# An antibody Fv against a bacterial ASCH domain-containing protein

This site on a bacterial ASCH domain-containing protein poses a mixed chemical problem. Positively charged side chains, a loop with exposed backbone and hydrophobic patches lie close together, and an antibody must accommodate them all. Every structure and outcome here is computed, with no experimental confirmation.

Target: MLIRNKILDEIKAGNISIIFRRWKKPGVKAGGTQMTQRGVLGIDSVKIVTEKQITESDAKAAGFKSKKDLIADLYDRDEDIYRIEVHWVGEDPRKALRADDKLSKTELDEVIAKLRKLDAGSQRGNWTQLYLQMIHDQPNTHAQILAESIGLSIPTFKPWVRKLKALGLTESLRPGYRLSPRGEKVLEALRQKHER

Starting Fv: VH: EVQLVESGGGLVQPGGSLKLSCAASGFDFDYFWMHWVRQASGKGLEWVGRIKTKDNNYATAYAASMRGRLTISRDDSKNTAFLQMNSLKSDDTAMYYCVIQANLRFDQWGQGTLVTVSS VL: DIVMTQSPLSLSVTPGEPASISCRSSQSLKQKDDPIFLEWYLQKPGQSPQPLIYLVSRRASGVPDRFSGSGSGTDFTLKIIRVEAEDAGTYYCMQAAQDPFTFGQGTRLEIK

Predicted structure:
Amino acid sequence: MLIRNKILDEIKAGNISIIFRRWKKPGVKAGGTQMTQRGVLGIDSVKIVTEKQITESDAKAAGFKSKKDLIADLYDRDEDIYRIEVHWVGEDPRKALRADDKLSKTELDEVIAKLRKLDAGSQRGNWTQLYLQMIHDQPNTHAQILAESIGLSIPTFKPWVRKLKALGLTESLRPGYRLSPRGEKVLEALRQKHER
Amino acid sequence: EVQLVESGGGLVQPGGSLKLSCAASGFDFDYFWMHWVRQASGKGLEWVGRIKTKDNNYATAYAASMRGRLTISRDDSKNTAFLQMNSLKSDDTAMYYCVIQANLRFDQWGQGTLVTVSS
Amino acid sequence: DIVMTQSPLSLSVTPGEPASISCRSSQSLKQKDDPIFLEWYLQKPGQSPQPLIYLVSRRASGVPDRFSGSGSGTDFTLKIIRVEAEDAGTYYCMQAAQDPFTFGQGTRLEIK
Repeated sequence: MLIRNKILDEIKAGNISIIFRRWKKPGVKAGGTQMTQRGVLGIDSVKIVTEKQITESDAKAAGFKSKKDLIADLYDRDEDIYRIEVHWVGEDPRKALRADDKLSKTELDEVIAKLRKLDAGSQRGNWTQLYLQMIHDQPNTHAQILAESIGLSIPTFKPWVRKLKALGLTESLRPGYRLSPRGEKVLEALRQKHER
Repeated sequence: EVQLVESGGGLVQPGGSLKLSCAASGFDFDYFWMHWVRQASGKGLEWVGRIKTKDNNYATAYAASMRGRLTISRDDSKNTAFLQMNSLKSDDTAMYYCVIQANLRFDQWGQGTLVTVSS
Repeated sequence: DIVMTQSPLSLSVTPGEPASISCRSSQSLKQKDDPIFLEWYLQKPGQSPQPLIYLVSRRASGVPDRFSGSGSGTDFTLKIIRVEAEDAGTYYCMQAAQDPFTFGQGTRLEIK
């Protein structure tokens, strides 16, 4: 569900609590959450409504001056109108992980222990440092080029990079990848373990 | 500094036993797989075997020529790997190296310890 | 066991000239979509071996760019663009594609 930054800011402030969309199928579920570019929304209700069922109060809660303005924004008449009640939950937890470059020794050791477990699951041991180093050295490089440089296939290479991304160590680009600030600190710590 | 120091080599009679040690320092020993590689005087390199980490349940593998006569072990609390050799033969005479596998290669090698099997 | 065969076994090269060492495996080192675990090591006189190349073509840390590796399947090559006096020693290829790991016989490089 695409939501404009201005609207997300108003949801965060508590000024908007309802979103209206025309959909063939619902894009969200009541009781679930929605990740956005500003953070996490909680989904309180998802209901199909008719134009007659939309009130002026609903339009104002959706950030419109009037119902007329809201209906004008809902241009496609061939799809159902969904009334979605939302609230602000908090910041994107993955953004905090990726931006966290002030790791304590204990936090570094915990991340490295997770990398050690990933390495133990591989056929040839300590691959995670190699992947971090490659991405560090070759940012914005197509995954095919990176994979070919070490004789790997794309179906083998990409899943391992996604595991590093899940730890907040890499970021996907167009094309390729870069290390996050957290990934840079972890790579330096891995080098020190081998070089010390 | 990273160091691997082999010890326990020496002269032994055929049929005898010897236990080699590899003392590691300057890095996190328990994070890496450890290998043994040997080299007879004036000859090439021969892989002897390896031991993986605790996360791999310390799984081992051995060269076929050495199977049944060797035990590779490690004590991570002492940063030490071991090679127990039994039923030694004259053709086991060689320099024995311990090696760290890091970055998908044999990255660090010790200086070696000499084993001489002679009557 | 995979047998690794090096050629030549001895090579004498004038400083500044190129050198090329062949390594052939008794079976393909390519295993599905896995990397090709083919490595090169240098043993300088009186020293322990040191890594040069891993994964066929990647230089180990600190290895000069005059060293390059190539190949696939069963046929692999180490090249030195311009040989220097410090390159003297014995070069070994090794496969780590399956147990037991096996080395080539070695190639002794001498500098004239």

Numbering is sequential along each chain. Each trial is compared with the baseline, the best design so far.

## CDR-H1, CDR-H3 and the light-chain face

Trial 1 combines heavy-chain Y31L with light-chain Y54N, and predicted affinity falls sharply. In the baseline, heavy-chain Tyr31 rests against target Arg116 and hydrogen-bonds through its backbone to target Asn126, while light-chain Tyr54 covers target Leu130. The variant has no reliable pose. Losing either ring may remove useful packing surface.

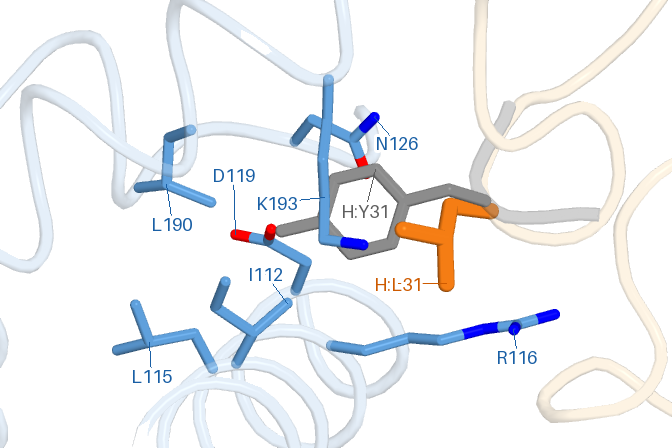
Heavy-chain Y31L overlaid on the baseline pose near Arg116, Asp119 and Asn126, with the old side chain gray, the new one orange and target residues blue. Here and below, any dashes link polar atoms that lie close in one sampled model; only those that persist from model to model count as bonds in the text.

Trial 2, heavy-chain L104R with light-chain R58H, is expected to give a much weaker binder. Heavy-chain Leu104 lies against target Arg124 and Leu130, and light-chain Arg58 against target Ile150. The new pose is uncertain, but an added positive charge plausibly suits neither of the leucine's neighbours.

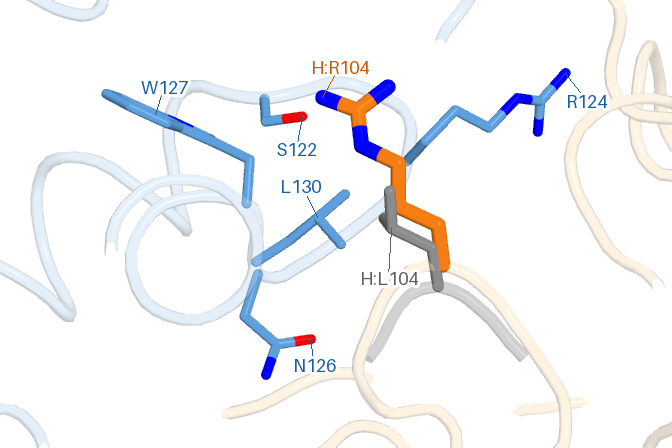
Heavy-chain L104R with target Arg124, Trp127 and Leu130.

Trial 3 makes heavy-chain N103S and light-chain A96Y. Predicted affinity falls steeply, leaving no dependable pose. Heavy-chain Asn103 only grazes the target, whereas the backbone of light-chain Ala96 hydrogen-bonds to target Arg124. A bulky tyrosine might crowd that bond, though the serine could also contribute.

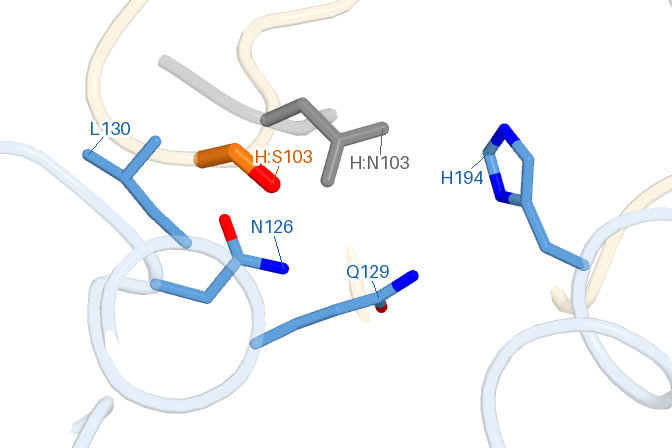
Heavy-chain N103S with target Asn126, Gln129 and His194.

With heavy-chain Y31F and light-chain F37P, trial 4 is expected to be a weaker binder. The first change removes a hydroxyl near target Arg116. The second removes a ring lying against target Arg124 and constrains the backbone. Without a trustworthy pose, the cause stays open.

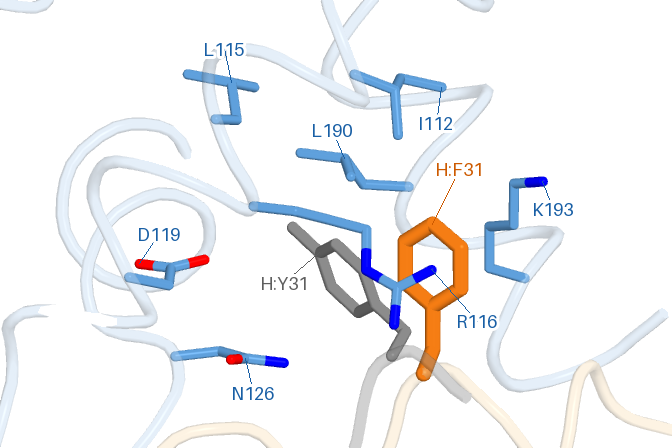
Heavy-chain Y31F with target Arg116, Asp119 and Asn126.

## Around target His194 and Arg124

Trial 5 pairs heavy-chain F32Y with heavy-chain D107E, and predicted affinity rises. Phe32 sits against target His194 and Asp107 hydrogen-bonds to it, yet their replacements make little steady contact. Elsewhere, heavy-chain Tyr31 reaches target Asp119, and heavy-chain Asn103 meets target Leu130 and bonds to its backbone. Heavy-chain Asp30 and Asp55 release target Arg116, and light-chain Phe101 leaves target Arg124. The benefit may come from this resettling. Both changes enter the baseline.

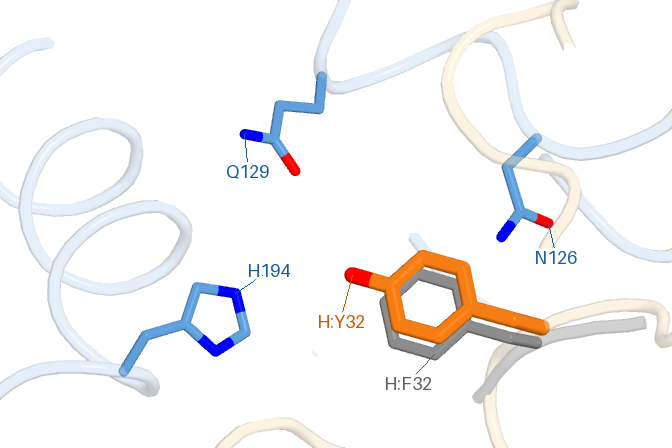
Heavy-chain F32Y with target Asn126, Gln129 and His194.

Heavy-chain F106L and light-chain Q31I make up trial 6, which is expected to be a stronger binder. Heavy-chain position 106 has no lasting target contact with either residue. Light-chain Ile31 gives up the glutamine's hydrogen bond to target Arg124, while heavy-chain Asp28 gains contact with target Arg116. These contacts do not readily explain the gain. Both changes carry forward.

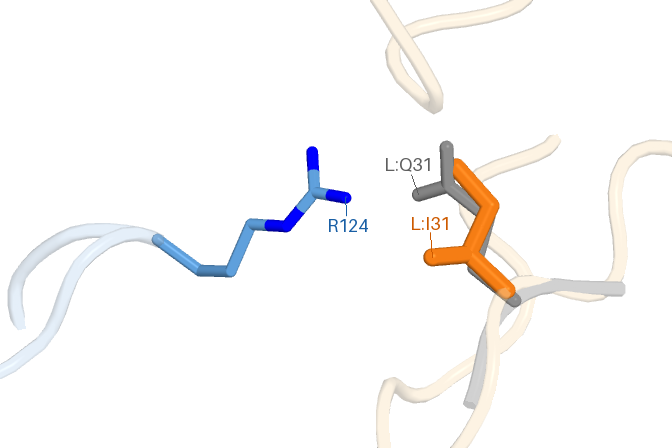
Light-chain Q31I beside target Arg124, with the old binder overlaid on the new pose.

## CDR-H3 and the target loop

Trial 7 tests heavy-chain L104R with light-chain R58I, and predicted affinity falls a long way. Heavy-chain Leu104 now nestles among target Arg124, Trp127 and Leu130, with a backbone bond to target Asn126. Light-chain Arg58 touches target Met134 and Ile150 and hydrogen-bonds to target Ser149, which an isoleucine side chain cannot do. No reliable pose emerges, and either change could be responsible.

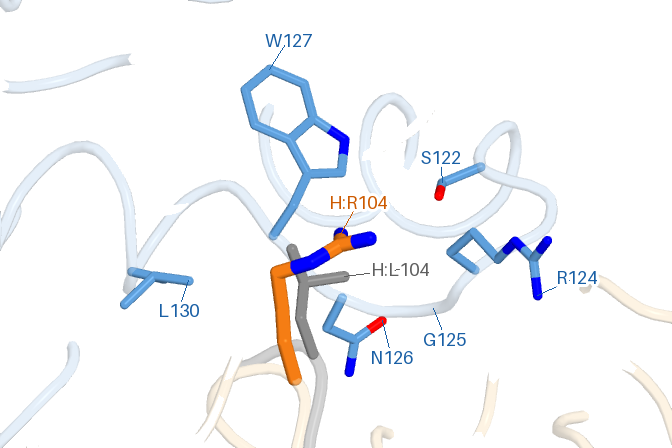
Heavy-chain L104R overlaid on the baseline pose with target Arg124, Trp127 and Leu130.

For trial 8, heavy-chain G26D plus heavy-chain L104D, the expectation is a far weaker binder. Gly26 only skims the target's C-terminal end. The pose is unresolved, but Asp104 would put a short, charged group against target Trp127 and Leu130, probably at a cost in lost hydration.

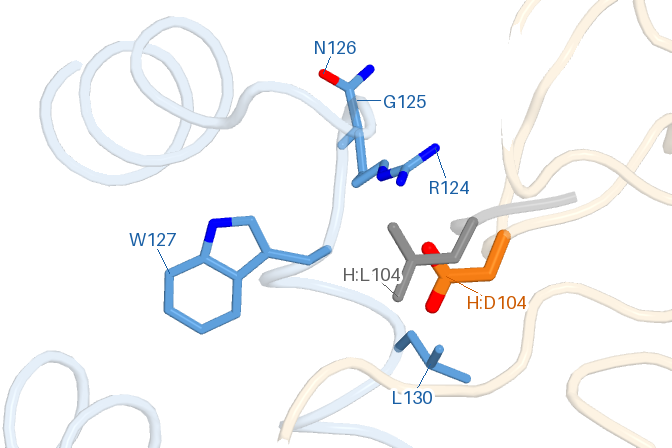
Heavy-chain L104D overlaid on the baseline pose with target Arg124, Trp127 and Leu130.

In trial 9, heavy-chain L104E accompanies light-chain S57N. Predicted affinity falls heavily, with no settled pose. Light-chain Ser57 hydrogen-bonds to the backbone of target Ser149, and asparagine may not fit that geometry. Charges of both signs fare badly at heavy-chain position 104, suggesting a need for hydrophobic packing, although each comes with a second change.

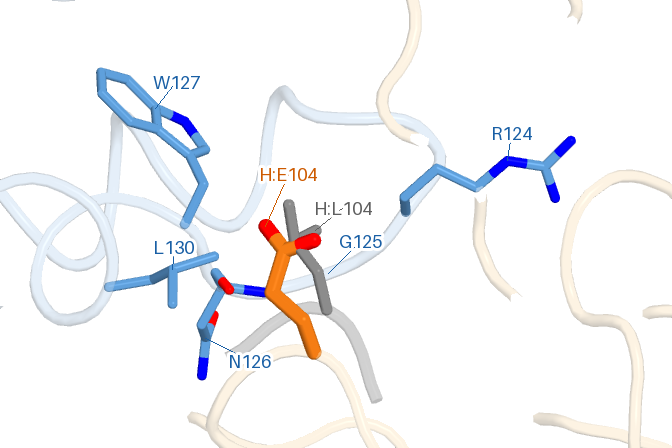
Heavy-chain L104E with target Arg124, Trp127 and Leu130.

Trial 10 introduces heavy-chain N103D and light-chain I31V and is expected to be a much weaker binder. Heavy-chain Asn103 bonds to the backbone of target Asn126 and Leu130, while light-chain Ile31 merely brushes target Arg124. Aspartate lacks the amide's hydrogen-bond donor, which may matter, but the pose is too uncertain to tell.

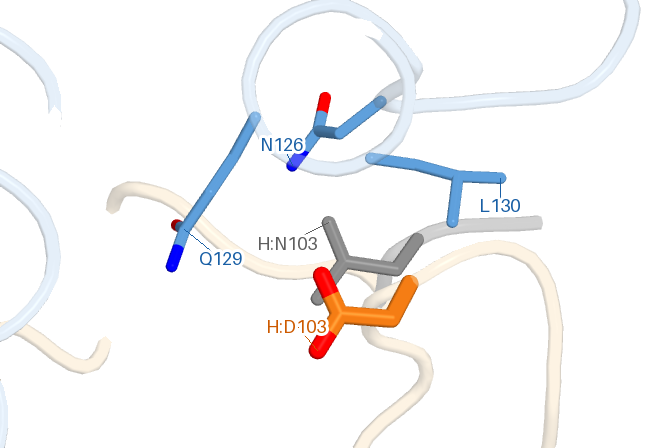
Heavy-chain N103D overlaid on the baseline pose with target Asn126, Gln129 and Leu130.

## CDR-L1, CDR-H1 and the target's arginines

Trial 11 makes light-chain D34E, and predicted affinity rises. Both acids form a salt bridge with target Arg124, though glutamate loses the aspartate's packing against it. Heavy-chain Tyr32 and Asn103 gain contacts with target Asn126 as heavy-chain Tyr31 loses its backbone bond there. The longer side chain may preserve the charge pair while letting the other loops settle. The change joins the baseline.

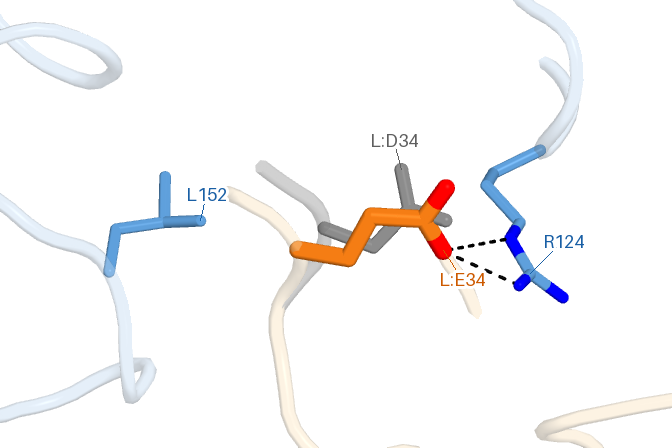
Light-chain D34E with target Arg124 and Leu152.

Trial 12, light-chain F37G, is expected to be a far weaker binder. Glycine scarcely reaches target Arg124, where the ring provides a broad contact. The salt bridge from light-chain Glu34 also disappears, and the contacts at target Asn126 revert. The ring probably holds the arginine in place for its other partners.

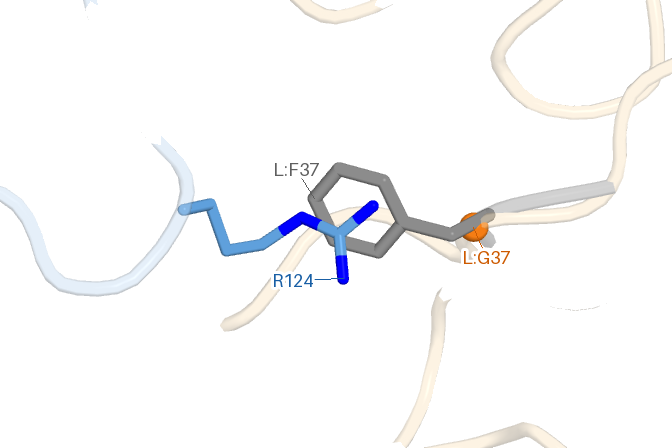
Light-chain F37G beside target Arg124.

Heavy-chain D28E, in trial 13, leaves predicted affinity about level. Like aspartate, glutamate pairs with target Arg116 and lies against target Lys193, and it adds a salt bridge to that lysine. Hydration and side-chain flexibility may offset the extra bridge. The baseline keeps aspartate.

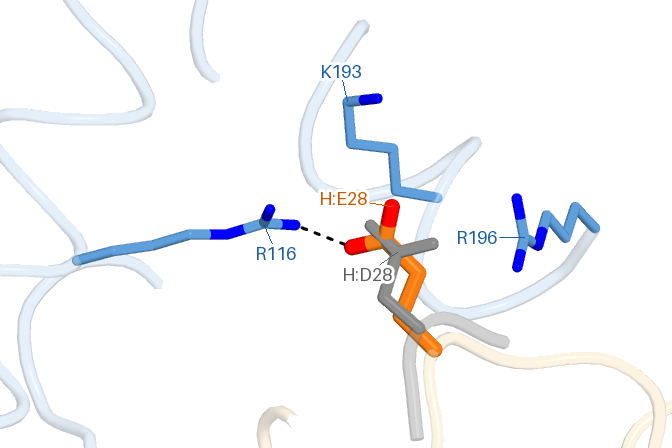
Heavy-chain D28E with target Arg116, Lys193 and Arg196.

Trial 14 joins heavy-chain A102S to light-chain I31Q, and predicted affinity falls markedly. Heavy-chain Ser102 loses the alanine's faint contact with target Asn126 and His194. Light-chain Gln31 restores a hydrogen bond to target Arg124, but heavy-chain Tyr32 and Asn103 lose the contacts they gained at target Asn126. That shift may outweigh the restored bond, though neither change is tested alone.

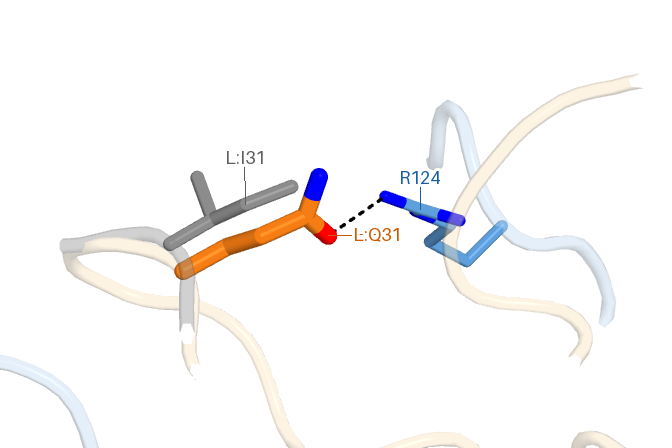
Light-chain I31Q beside target Arg124.

Light-chain E34S and light-chain I36Q form trial 15, expected to be a much weaker binder. Ser34 cannot make the salt bridge with target Arg124 and just grazes target Gly151 and Leu152. Gln36, like the isoleucine, hardly meets target Ile150. Light-chain Pro35 gains target Trp127, but heavy-chain Tyr31 and Tyr32 lose contacts with target Asp119, Asn126 and His194. The missing charge is a plausible, unisolated cause.

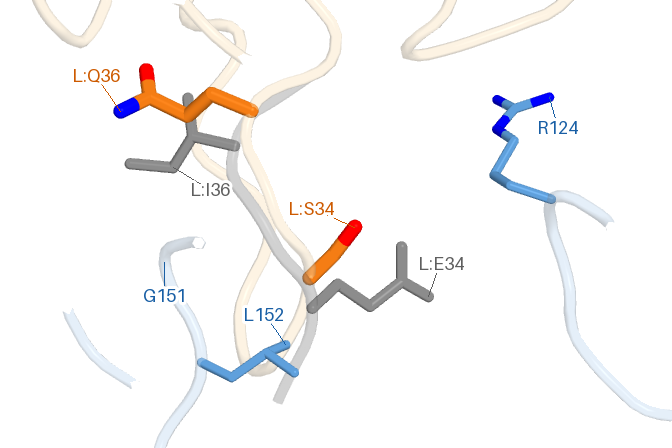
Light-chain E34S and I36Q with target Arg124, Gly151 and Leu152.

## What this target wants

The best design comes from trial 11 and carries heavy-chain F32Y, F106L and D107E with light-chain Q31I and D34E. It is expected to be a much stronger binder than the starting Fv. In its confidently modelled interface, heavy-chain Tyr32 and Glu107 both hydrogen-bond to target His194.

Final Fv: VH: EVQLVESGGGLVQPGGSLKLSCAASGFDFDYYWMHWVRQASGKGLEWVGRIKTKDNNYATAYAASMRGRLTISRDDSKNTAFLQMNSLKSDDTAMYYCVIQANLRLEQWGQGTLVTVSS VL: DIVMTQSPLSLSVTPGEPASISCRSSQSLKIKDEPIFLEWYLQKPGQSPQPLIYLVSRRASGVPDRFSGSGSGTDFTLKIIRVEAEDAGTYYCMQAAQDPFTFGQGTRLEIK

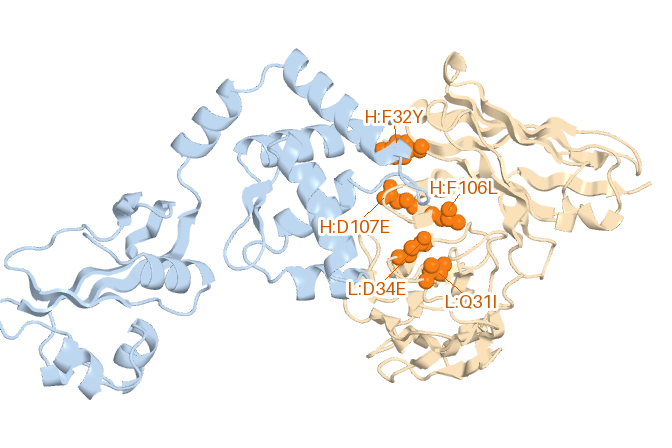
The final complex, with the target pale blue, the binder pale orange and side chains that differ from the start as orange spheres.

The predictions favor enclosing target Arg124. Single changes support an aromatic ring at light-chain position 37 and glutamate over aspartate at light-chain position 34. Heavy-chain Trp33 and the backbone of light-chain Ala96 and Ala97 add to that enclosure.

Paired changes suggest, less firmly, keeping hydrophobic heavy-chain Leu104 against target Trp127 and Leu130, the neutral amide of heavy-chain Asn103 beside it, and tyrosines at heavy-chain positions 31 and 32 around target Asn126. Either acid serves at heavy-chain position 28, facing target Arg116 and Lys193.

The predictions argue against charge at heavy-chain position 104, bulk at light-chain position 96, and removing the ring or acid beside target Arg124. An added hydrogen bond or salt bridge does not by itself ensure higher predicted affinity.